# Substitutions in a minibinder against a gammaproteobacterial ubiquinone-binding protein

The surface covered by the binder was a largely nonpolar patch on a ubiquinone-binding protein from Gammaproteobacteria, formed by a helical stretch, adjoining loops and a neighboring strand. The binder was a helical protein of 71 residues. All structures and binding outcomes were computed, and none was measured.

Target sequence: MTTRIQRSALLPYPAQALYDLVNDVARYPEFLPWCSKAEVMEVSETHMRAALTVAKGGASQRFVTLNGLRGGERIEMQLQEGPFTQLHGIWDFKALNEKACKISLDLSFDYSGPLVKATLGPLFNQAANTLVDAFCQRAKELHG

Starting binder sequence: FSEAELLDFMARNMNVFMQLDKYAIAGDRESAVSLFRRFVRENGVSPELARALLDFMVGKRAEHRRVLGNQ

Predicted complex (target, then binder):
Amino acid sequence: MTTRIQRSALLPYPAQALYDLVNDVARYPEFLPWCSKAEVMEVSETHMRAALTVAKGGASQRFVTLNGLRGGERIEMQLQEGPFTQLHGIWDFKALNEKACKISLDLSFDYSGPLVKATLGPLFNQAANTLVDAFCQRAKELHG
Amino acid sequence: FSEAELLDFMARNMNVFMQLDKYAIAGDRESAVSLFRRFVRENGVSPELARALLDFMVGKRAEHRRVLGNQ
């Protein structure tokens, strides 16, 4: 059964600033409590391979995505490695004007099996459901 | 052992239980049994905990099939 998260928020910051915040994967452990480690493995103008470690208490799991990048506009994430049969996500950054942006996340994933779902499901579901709010809070901390 | 205790134990050893899921989905019972026995031996898992884990895994797979309607 597919888990799907669709969230959006209107923020009083330029689209590029919000894109840069979301694409600065190496900083995720600073403000995402579920993220204990983040590594940018490869990056160019059009793609990024990144590994994230999701952790809470004694439980942790690493996953790797290959992200397609359209600077200032969109980040498309696809699973490379991890406890899912598929994971796909799209961040959109729609400029409303030069000082405001609508950010949107459309994220879907299927756990690789019933034991993975039972053990990691609450952790990954919580991480996914809080993600947009966490970036909104971080944007406020960084930009006022 | 409670369900929460078993889930917590499995989460702390998730790479093994991910591989057990893969073997079960592939129908590779011999590899699943071998992996689980090795894990129990190498980590000093008590006989009581090992039995509880086995019963839990069988039950979760049966629940999963019933929810999905894979008959």
């Amino acid at each position: 059964m597919t888990t799907r998260i669709q969230r959006s928020a209107l923020l009083p910051y330029p689209a590029q600033a919000l894109y840069d915040l979301v694409n600065d994967v190496a900083r995720y452990p600073e403000f995402l409590p579920w993220c204990s480690k983040a590594e940018v493995m490869e990056v160019s103008e059009t793609h990024m391979r990144a590994a994230l470690t999701v952790a809470k208490g004694g439980a942790s799991q690493r996953f790797v995505t290959l992200n397609g990048l359209r600077g200032g506009e969109r980040i498309e994430m696809q699973l490379q490695e991890g406890p899912f049969t598929q994971l796909h996500g799209i961040w959109d950054f729609k400029a409303l004007n030069e000082k405001a942006c609508k950010i949107s996340l459309d994220l879907s994933f299927d756990y690789s099996g019933p034991l993975v779902k039972a053990t990691l499901g609450p952790l990954f579901n919580q991480a996914a459901n809080t993600l947009v709010d966490a970036f909104c809070q971080r944007a406020k901390e960084l930009h006022g | 052992f409670s369900e929460a205790e078993l889930l917590d134990f499995m989460a702390r050893n998730m790479n093994v239980f991910m591989q057990l899921d893969k073997y079960a989905i592939a129908g590779d019972r011999e590899s699943a049994v071998s992996l689980f026995r090795r894990f129990v031996r190498e980590n000093g898992v008590s006989p009581e905990l090992a039995r509880a884990l086995l019963d839990f895994m069988v039950g979760k797979r049966a629940e999963h099939r019933r929810v999905l309607g894979n008959q």

Each mutant was made from, and compared with, the best design up to that point, called the reference.

## 1. Lys60Tyr

What Lys60Tyr produced was weaker predicted binding. Lys60, in the binder's third helix, had rested against target Ala118. The mutant could not be placed reliably on the target, so any clash from the rigid ring remained conjecture.

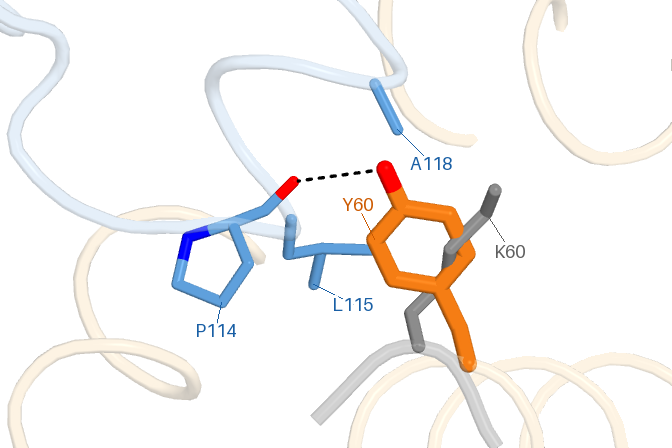
Lys60Tyr near target Pro114, Leu115 and Ala118, with the old side chain in gray, the new one in orange and target residues in blue. Each close-up shows one of several predicted models, with close polar atoms joined by dashes; the text counts only contacts that most of the models share.

## 2. Phe17His/Asp21Ser

The bottom line on Phe17His/Asp21Ser was poorer predicted binding. In the binder's first helix, Phe17 had contacted target Leu115, while Asp21 had hydrogen-bonded to the backbone of target Leu115 and Val116. No dependable pose emerged. Either a more polar ring or the loss of the carboxylate could have been responsible.

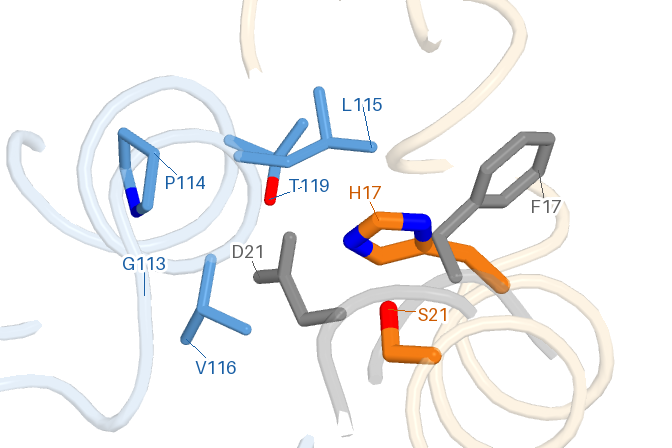
Phe17His/Asp21Ser beside target Gly113, Pro114, Leu115 and Val116.

## 3. Ala11Val/Asp21Val

Ala11Val/Asp21Val probably left the binder holding the target less tightly. Ala11, in the first helix, had met target Ala59. The mutant's placement was uncertain, but a valine side chain cannot make the hydrogen bonds of Asp21, a plausible cost that could not be separated from the change at position 11.

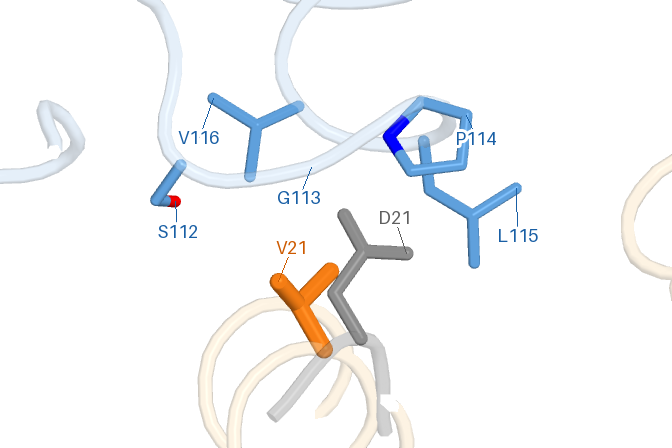
Asp21Val near target Gly113, Leu115 and Val116, with the mutant laid onto the earlier pose.

## 4. Ile25Tyr

Ile25Tyr produced weaker modelled binding. Ile25, in the first helix, had only grazed target Ser112 and Gly113. Tyrosine may have been too large or too polar beside this loop, although the complex was too uncertain to tell.

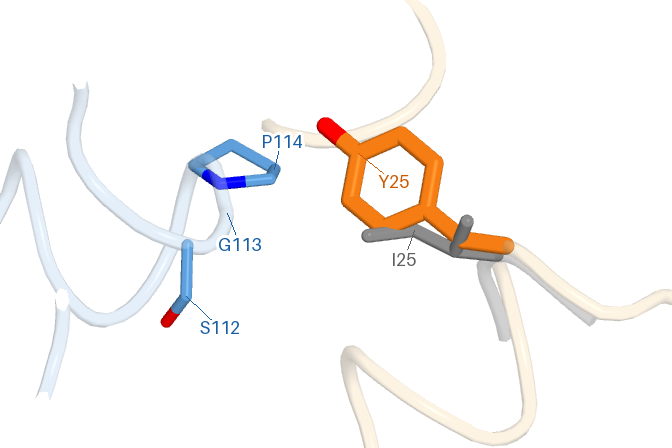
Ile25Tyr beside target Ser112, Gly113 and Pro114.

## 5. Arg12Lys

On balance, Arg12Lys left predicted binding about the same. Arg12 of the first helix had brushed target Gly58, and lysine lay more fully against it. The exchange kept a long, positive side chain at a seemingly peripheral site and was not retained.

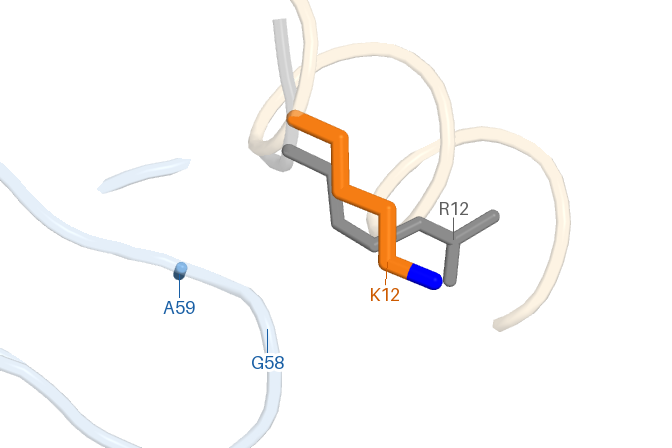
Arg12Lys near target Gly58 and Ala59.

## 6. Met14Ala

Met14Ala probably left the binder attached about as tightly as before. Met14, in the first helix, had reached target Val116, Thr119 and Leu120, whereas alanine reached only Leu120. Binder Met10 gained a contact with target Leu115, perhaps offsetting the loss. The reference kept Met14.

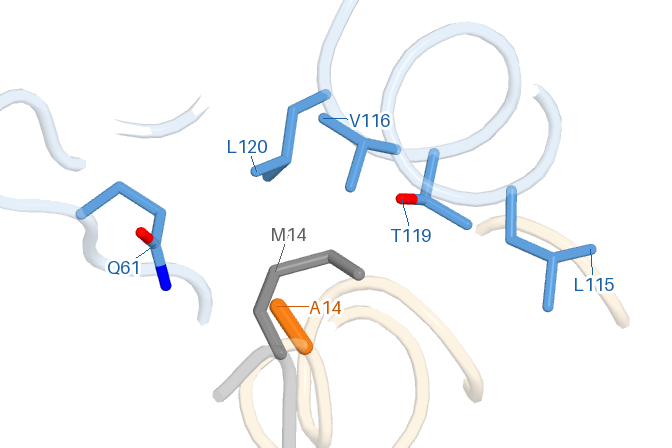
Met14Ala near target Val116, Thr119 and Leu120.

## 7. Asn15His/Lys60Arg

Asn15His/Lys60Arg yielded essentially unaltered predicted binding. Asn15 of the first helix had skimmed target Gln61, and Lys60 had met target Ala118. Polarity and positive charge, respectively, were preserved, but the new contacts could not be assigned with confidence. Neither substitution was kept.

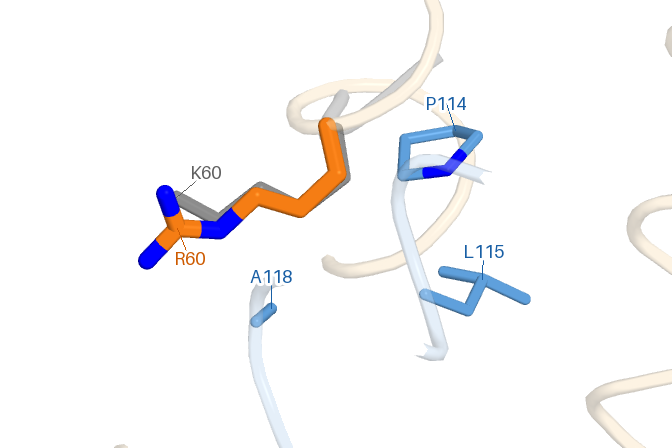
Lys60Arg near target Pro114, Leu115 and Ala118.

## 8. His64Tyr

The bottom line on His64Tyr was greatly improved predicted binding. Like the histidine, the tyrosine in the fourth helix lay against target Pro114. Binder Phe56 gained contacts with target Leu115 and Ala118, and Glu63 with Pro114, while Lys60 left Ala118. Aromatic rings stack well on proline, and the larger ring may have seated this end of the binder better. This mutant became the reference.

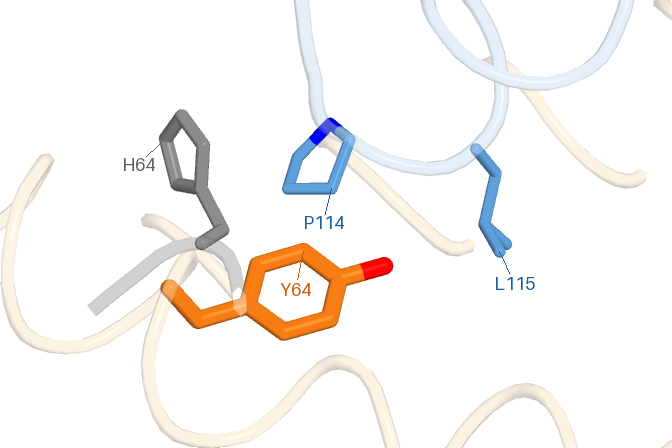
His64Tyr beside target Pro114 and Leu115, with the old binder laid onto the new pose.

## 9. Ala26Glu

Ala26Glu probably loosened the binder's hold on the target. Neither residue at this first-helix position made a lasting target contact. Binder Phe56 lost target Leu115, Glu63 lost Pro114, and Lys60 returned to Ala118. The effect appeared indirect, and the contacts did not reveal its cause.

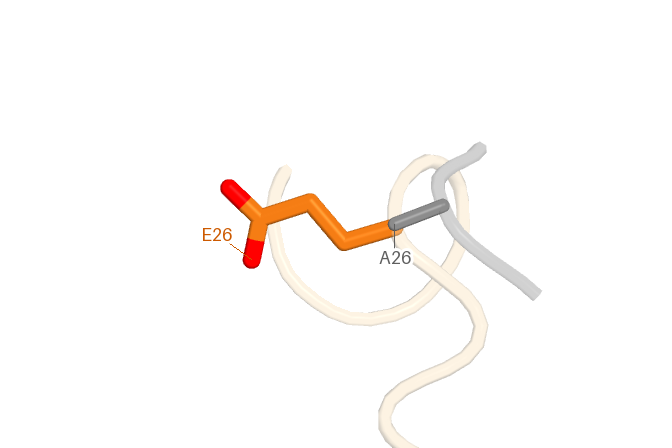
Ala26Glu, with no target residue close enough to be drawn.

## 10. Leu7Phe

What Leu7Phe produced was weaker computed binding. Leu7, early in the first helix, had touched target Ala118 and Thr119, but phenylalanine kept only Thr119. Binder Phe56 also lost Ala118, though Met10 and Tyr64 gained target Leu115 and Ile25 gained Pro114. Leucine may have fitted this part of the target helix better.

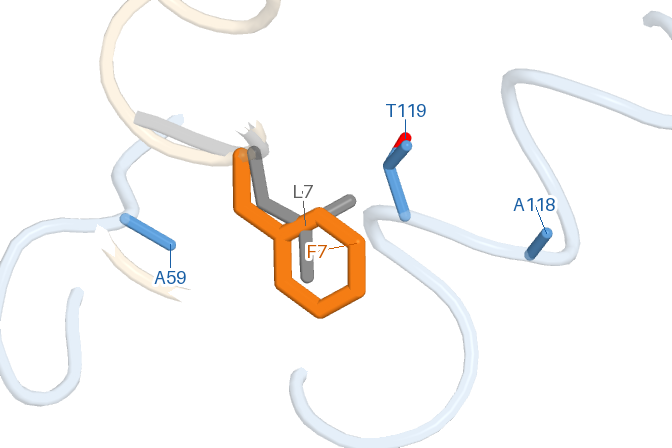
Leu7Phe near target Ala59, Ala118 and Thr119, with the old binder laid onto the new pose.

## 11. Leu20Lys

The net result of Leu20Lys was much poorer predicted binding. Leu20 of the first helix had made only marginal contact with target Leu115, and the mutant had no trustworthy pose. A charge may have been costly so near the nonpolar patch, or the leucine may have supported the binder's own fold.

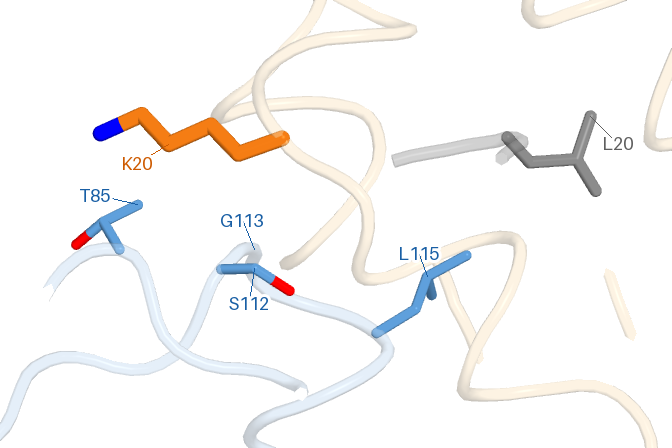
Leu20Lys near target Ser112, Gly113 and Leu115, with the mutant laid onto the earlier pose.

## 12. Lys60Arg

Lys60Arg, this time alone, probably left the binder less tightly bound. In the current reference Lys60 lay against target Pro114. Arginine only brushed Pro114, Leu115 and Ala118, and binder Phe56 lost Ala118. The broad guanidinium group perhaps fitted poorly here, although it had been tolerated alongside Asn15His in the starting design.

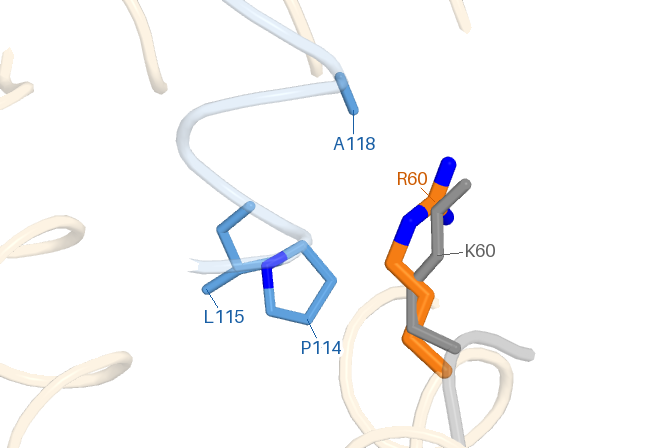
Lys60Arg beside target Pro114, Leu115 and Ala118.

## 13. Ala11Phe/Lys60Glu

Ala11Phe/Lys60Glu gave tighter predicted binding. Whereas Ala11 had met only target Ala59, phenylalanine spread across strand residues Lys56, Ala59, Ser60 and Gln61. Glu60 gave up the lysine's contact with target Pro114, as did binder Glu63, while Ile25 and Arg61 gained one. Binder Met14 exchanged target Leu120 for Gln61.

Wider coverage of the strand was a plausible explanation, but neither substitution was tested alone. Both entered the reference.

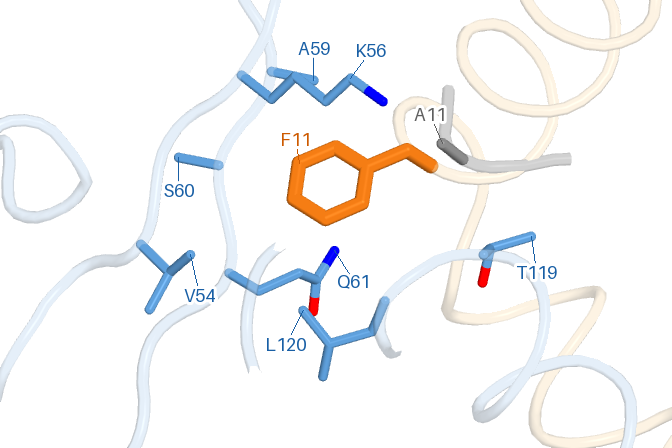
Ala11Phe near target Lys56, Ala59, Ser60 and Gln61.

## 14. Ile25Arg

The bottom line on Ile25Arg was far poorer modelled binding. Ile25 had come to rest on target Pro114, and arginine traded that contact for a hydrogen bond to the backbone of target Ser112. Together with Ile25Tyr, this suggested that a compact nonpolar side chain suited the position better than a large one with a polar tip.

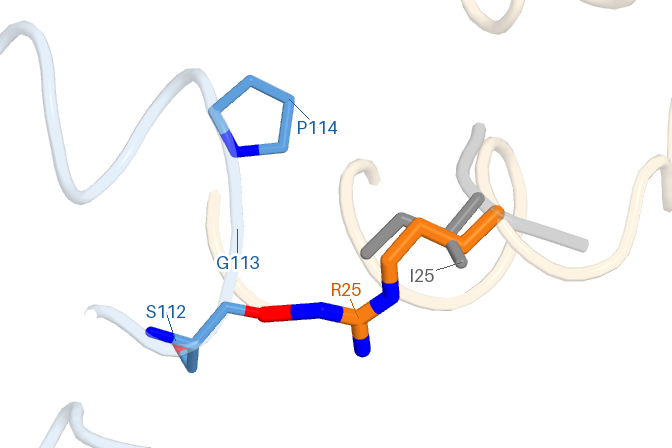
Ile25Arg beside target Ser112, Gly113 and Pro114.

## 15. Arg61Phe

Arg61Phe probably left the binder holding the target more tightly. Both residues, in the loop before the fourth helix, contacted target Pro114 and Leu115, so the gain likely came from covering these nonpolar groups with an uncharged ring. Binder Phe11 and Met14 gained target Leu120, while Met10 lost Thr119 and Phe11 lost Gln61. The substitution was carried forward.

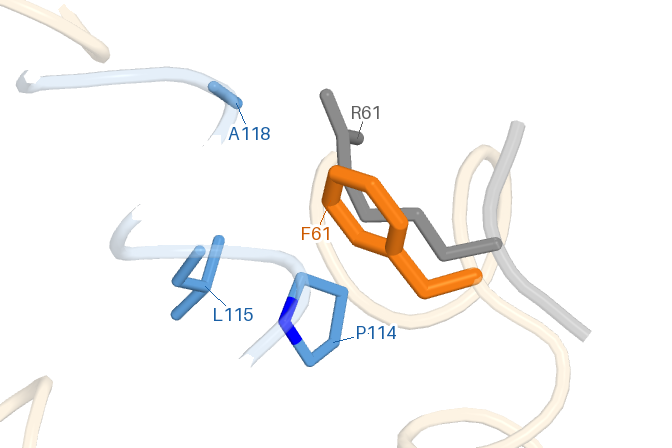
Arg61Phe near target Pro114, Leu115 and Ala118.

## 16. Phe11Leu/Asp21Tyr

What Phe11Leu/Asp21Tyr produced was much weaker predicted binding. Phe11 had bridged target Ala59, Thr119 and Leu120, and Asp21 had adjoined Gly113 and Pro114 while hydrogen-bonding to the Leu115 and Val116 backbone. The mutant could not be positioned with any certainty. The smaller leucine, the loss of the carboxylate, or both may have been to blame.

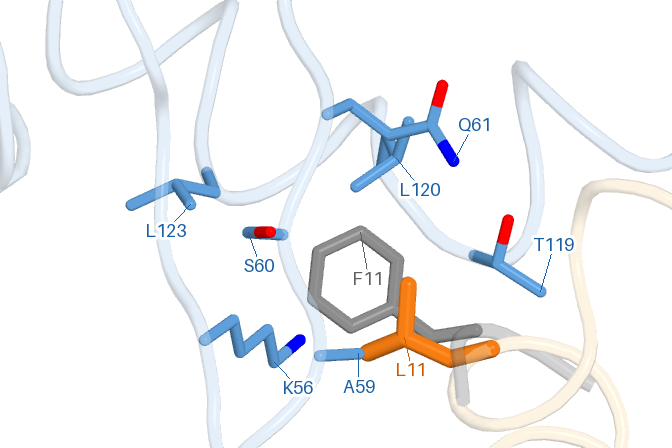
Phe11Leu near target Ala59, Thr119 and Leu120.

## 17. Leu7Lys/Phe11Tyr

Overall, Leu7Lys/Phe11Tyr led to poorer predicted binding. Lys7 kept the leucine's contact with target Ala118 and added Thr119. Tyr11 kept target Ala59 and Leu120, lost Thr119, met Lys56, and hydrogen-bonded to the backbone of Val54 and Lys56. Removing water from the new amine or hydroxyl may have cost more than these contacts returned, but the two effects were not separable.

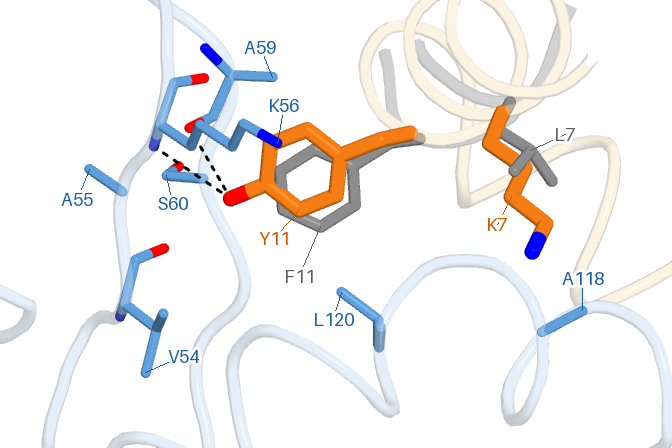
Leu7Lys/Phe11Tyr near target Val54, Lys56, Ala59, Ala118 and Leu120.

## The final design and what the predictions favored

The best design was mutant 15, which carried Ala11Phe/Lys60Glu/Arg61Phe/His64Tyr. Its interface was modelled with confidence, and its predicted binding was far better than that of the starting design.

Final binder sequence: FSEAELLDFMFRNMNVFMQLDKYAIAGDRESAVSLFRRFVRENGVSPELARALLDFMVGEFAEYRRVLGNQ

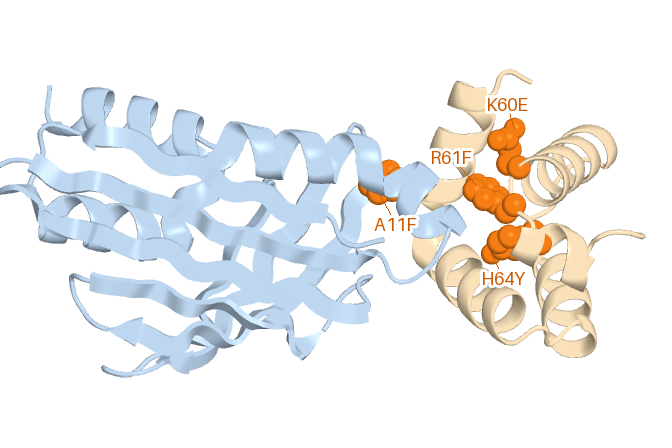
The final complex, with the target in pale blue, the binder in pale orange and side chains differing from the start as orange spheres.

The predictions favored nonpolar cover for target Pro114 and Leu115. Binder Phe61 and Tyr64 contacted both, and each ring had improved predicted binding on its own. Ile25 added cover for Pro114, as Met10, Phe17 and Met57 did for Leu115. Binder Met18 contacted target Pro83 and Val116.

At a second site, Phe11 joined the target's strand to its helix through Ala59, Thr119 and Leu120, although its benefit was seen only together with Glu60. Nearby, leucine was preferred to phenylalanine at binder position 7, and Met14 could be shortened with little predicted effect.

The polar anchor appeared to be binder Asp21, whose carboxylate suited the backbone amides at the start of the target helix. Every mutant lacking it was predicted to bind less well, though each carried a second substitution.

The predictions disfavored lysine at binder position 20, tyrosine or arginine at 25, glutamate at 26, and tyrosine or a lone change to arginine at 60. New hydrogen bonds were no guarantee of improvement when they came at the expense of nonpolar contact.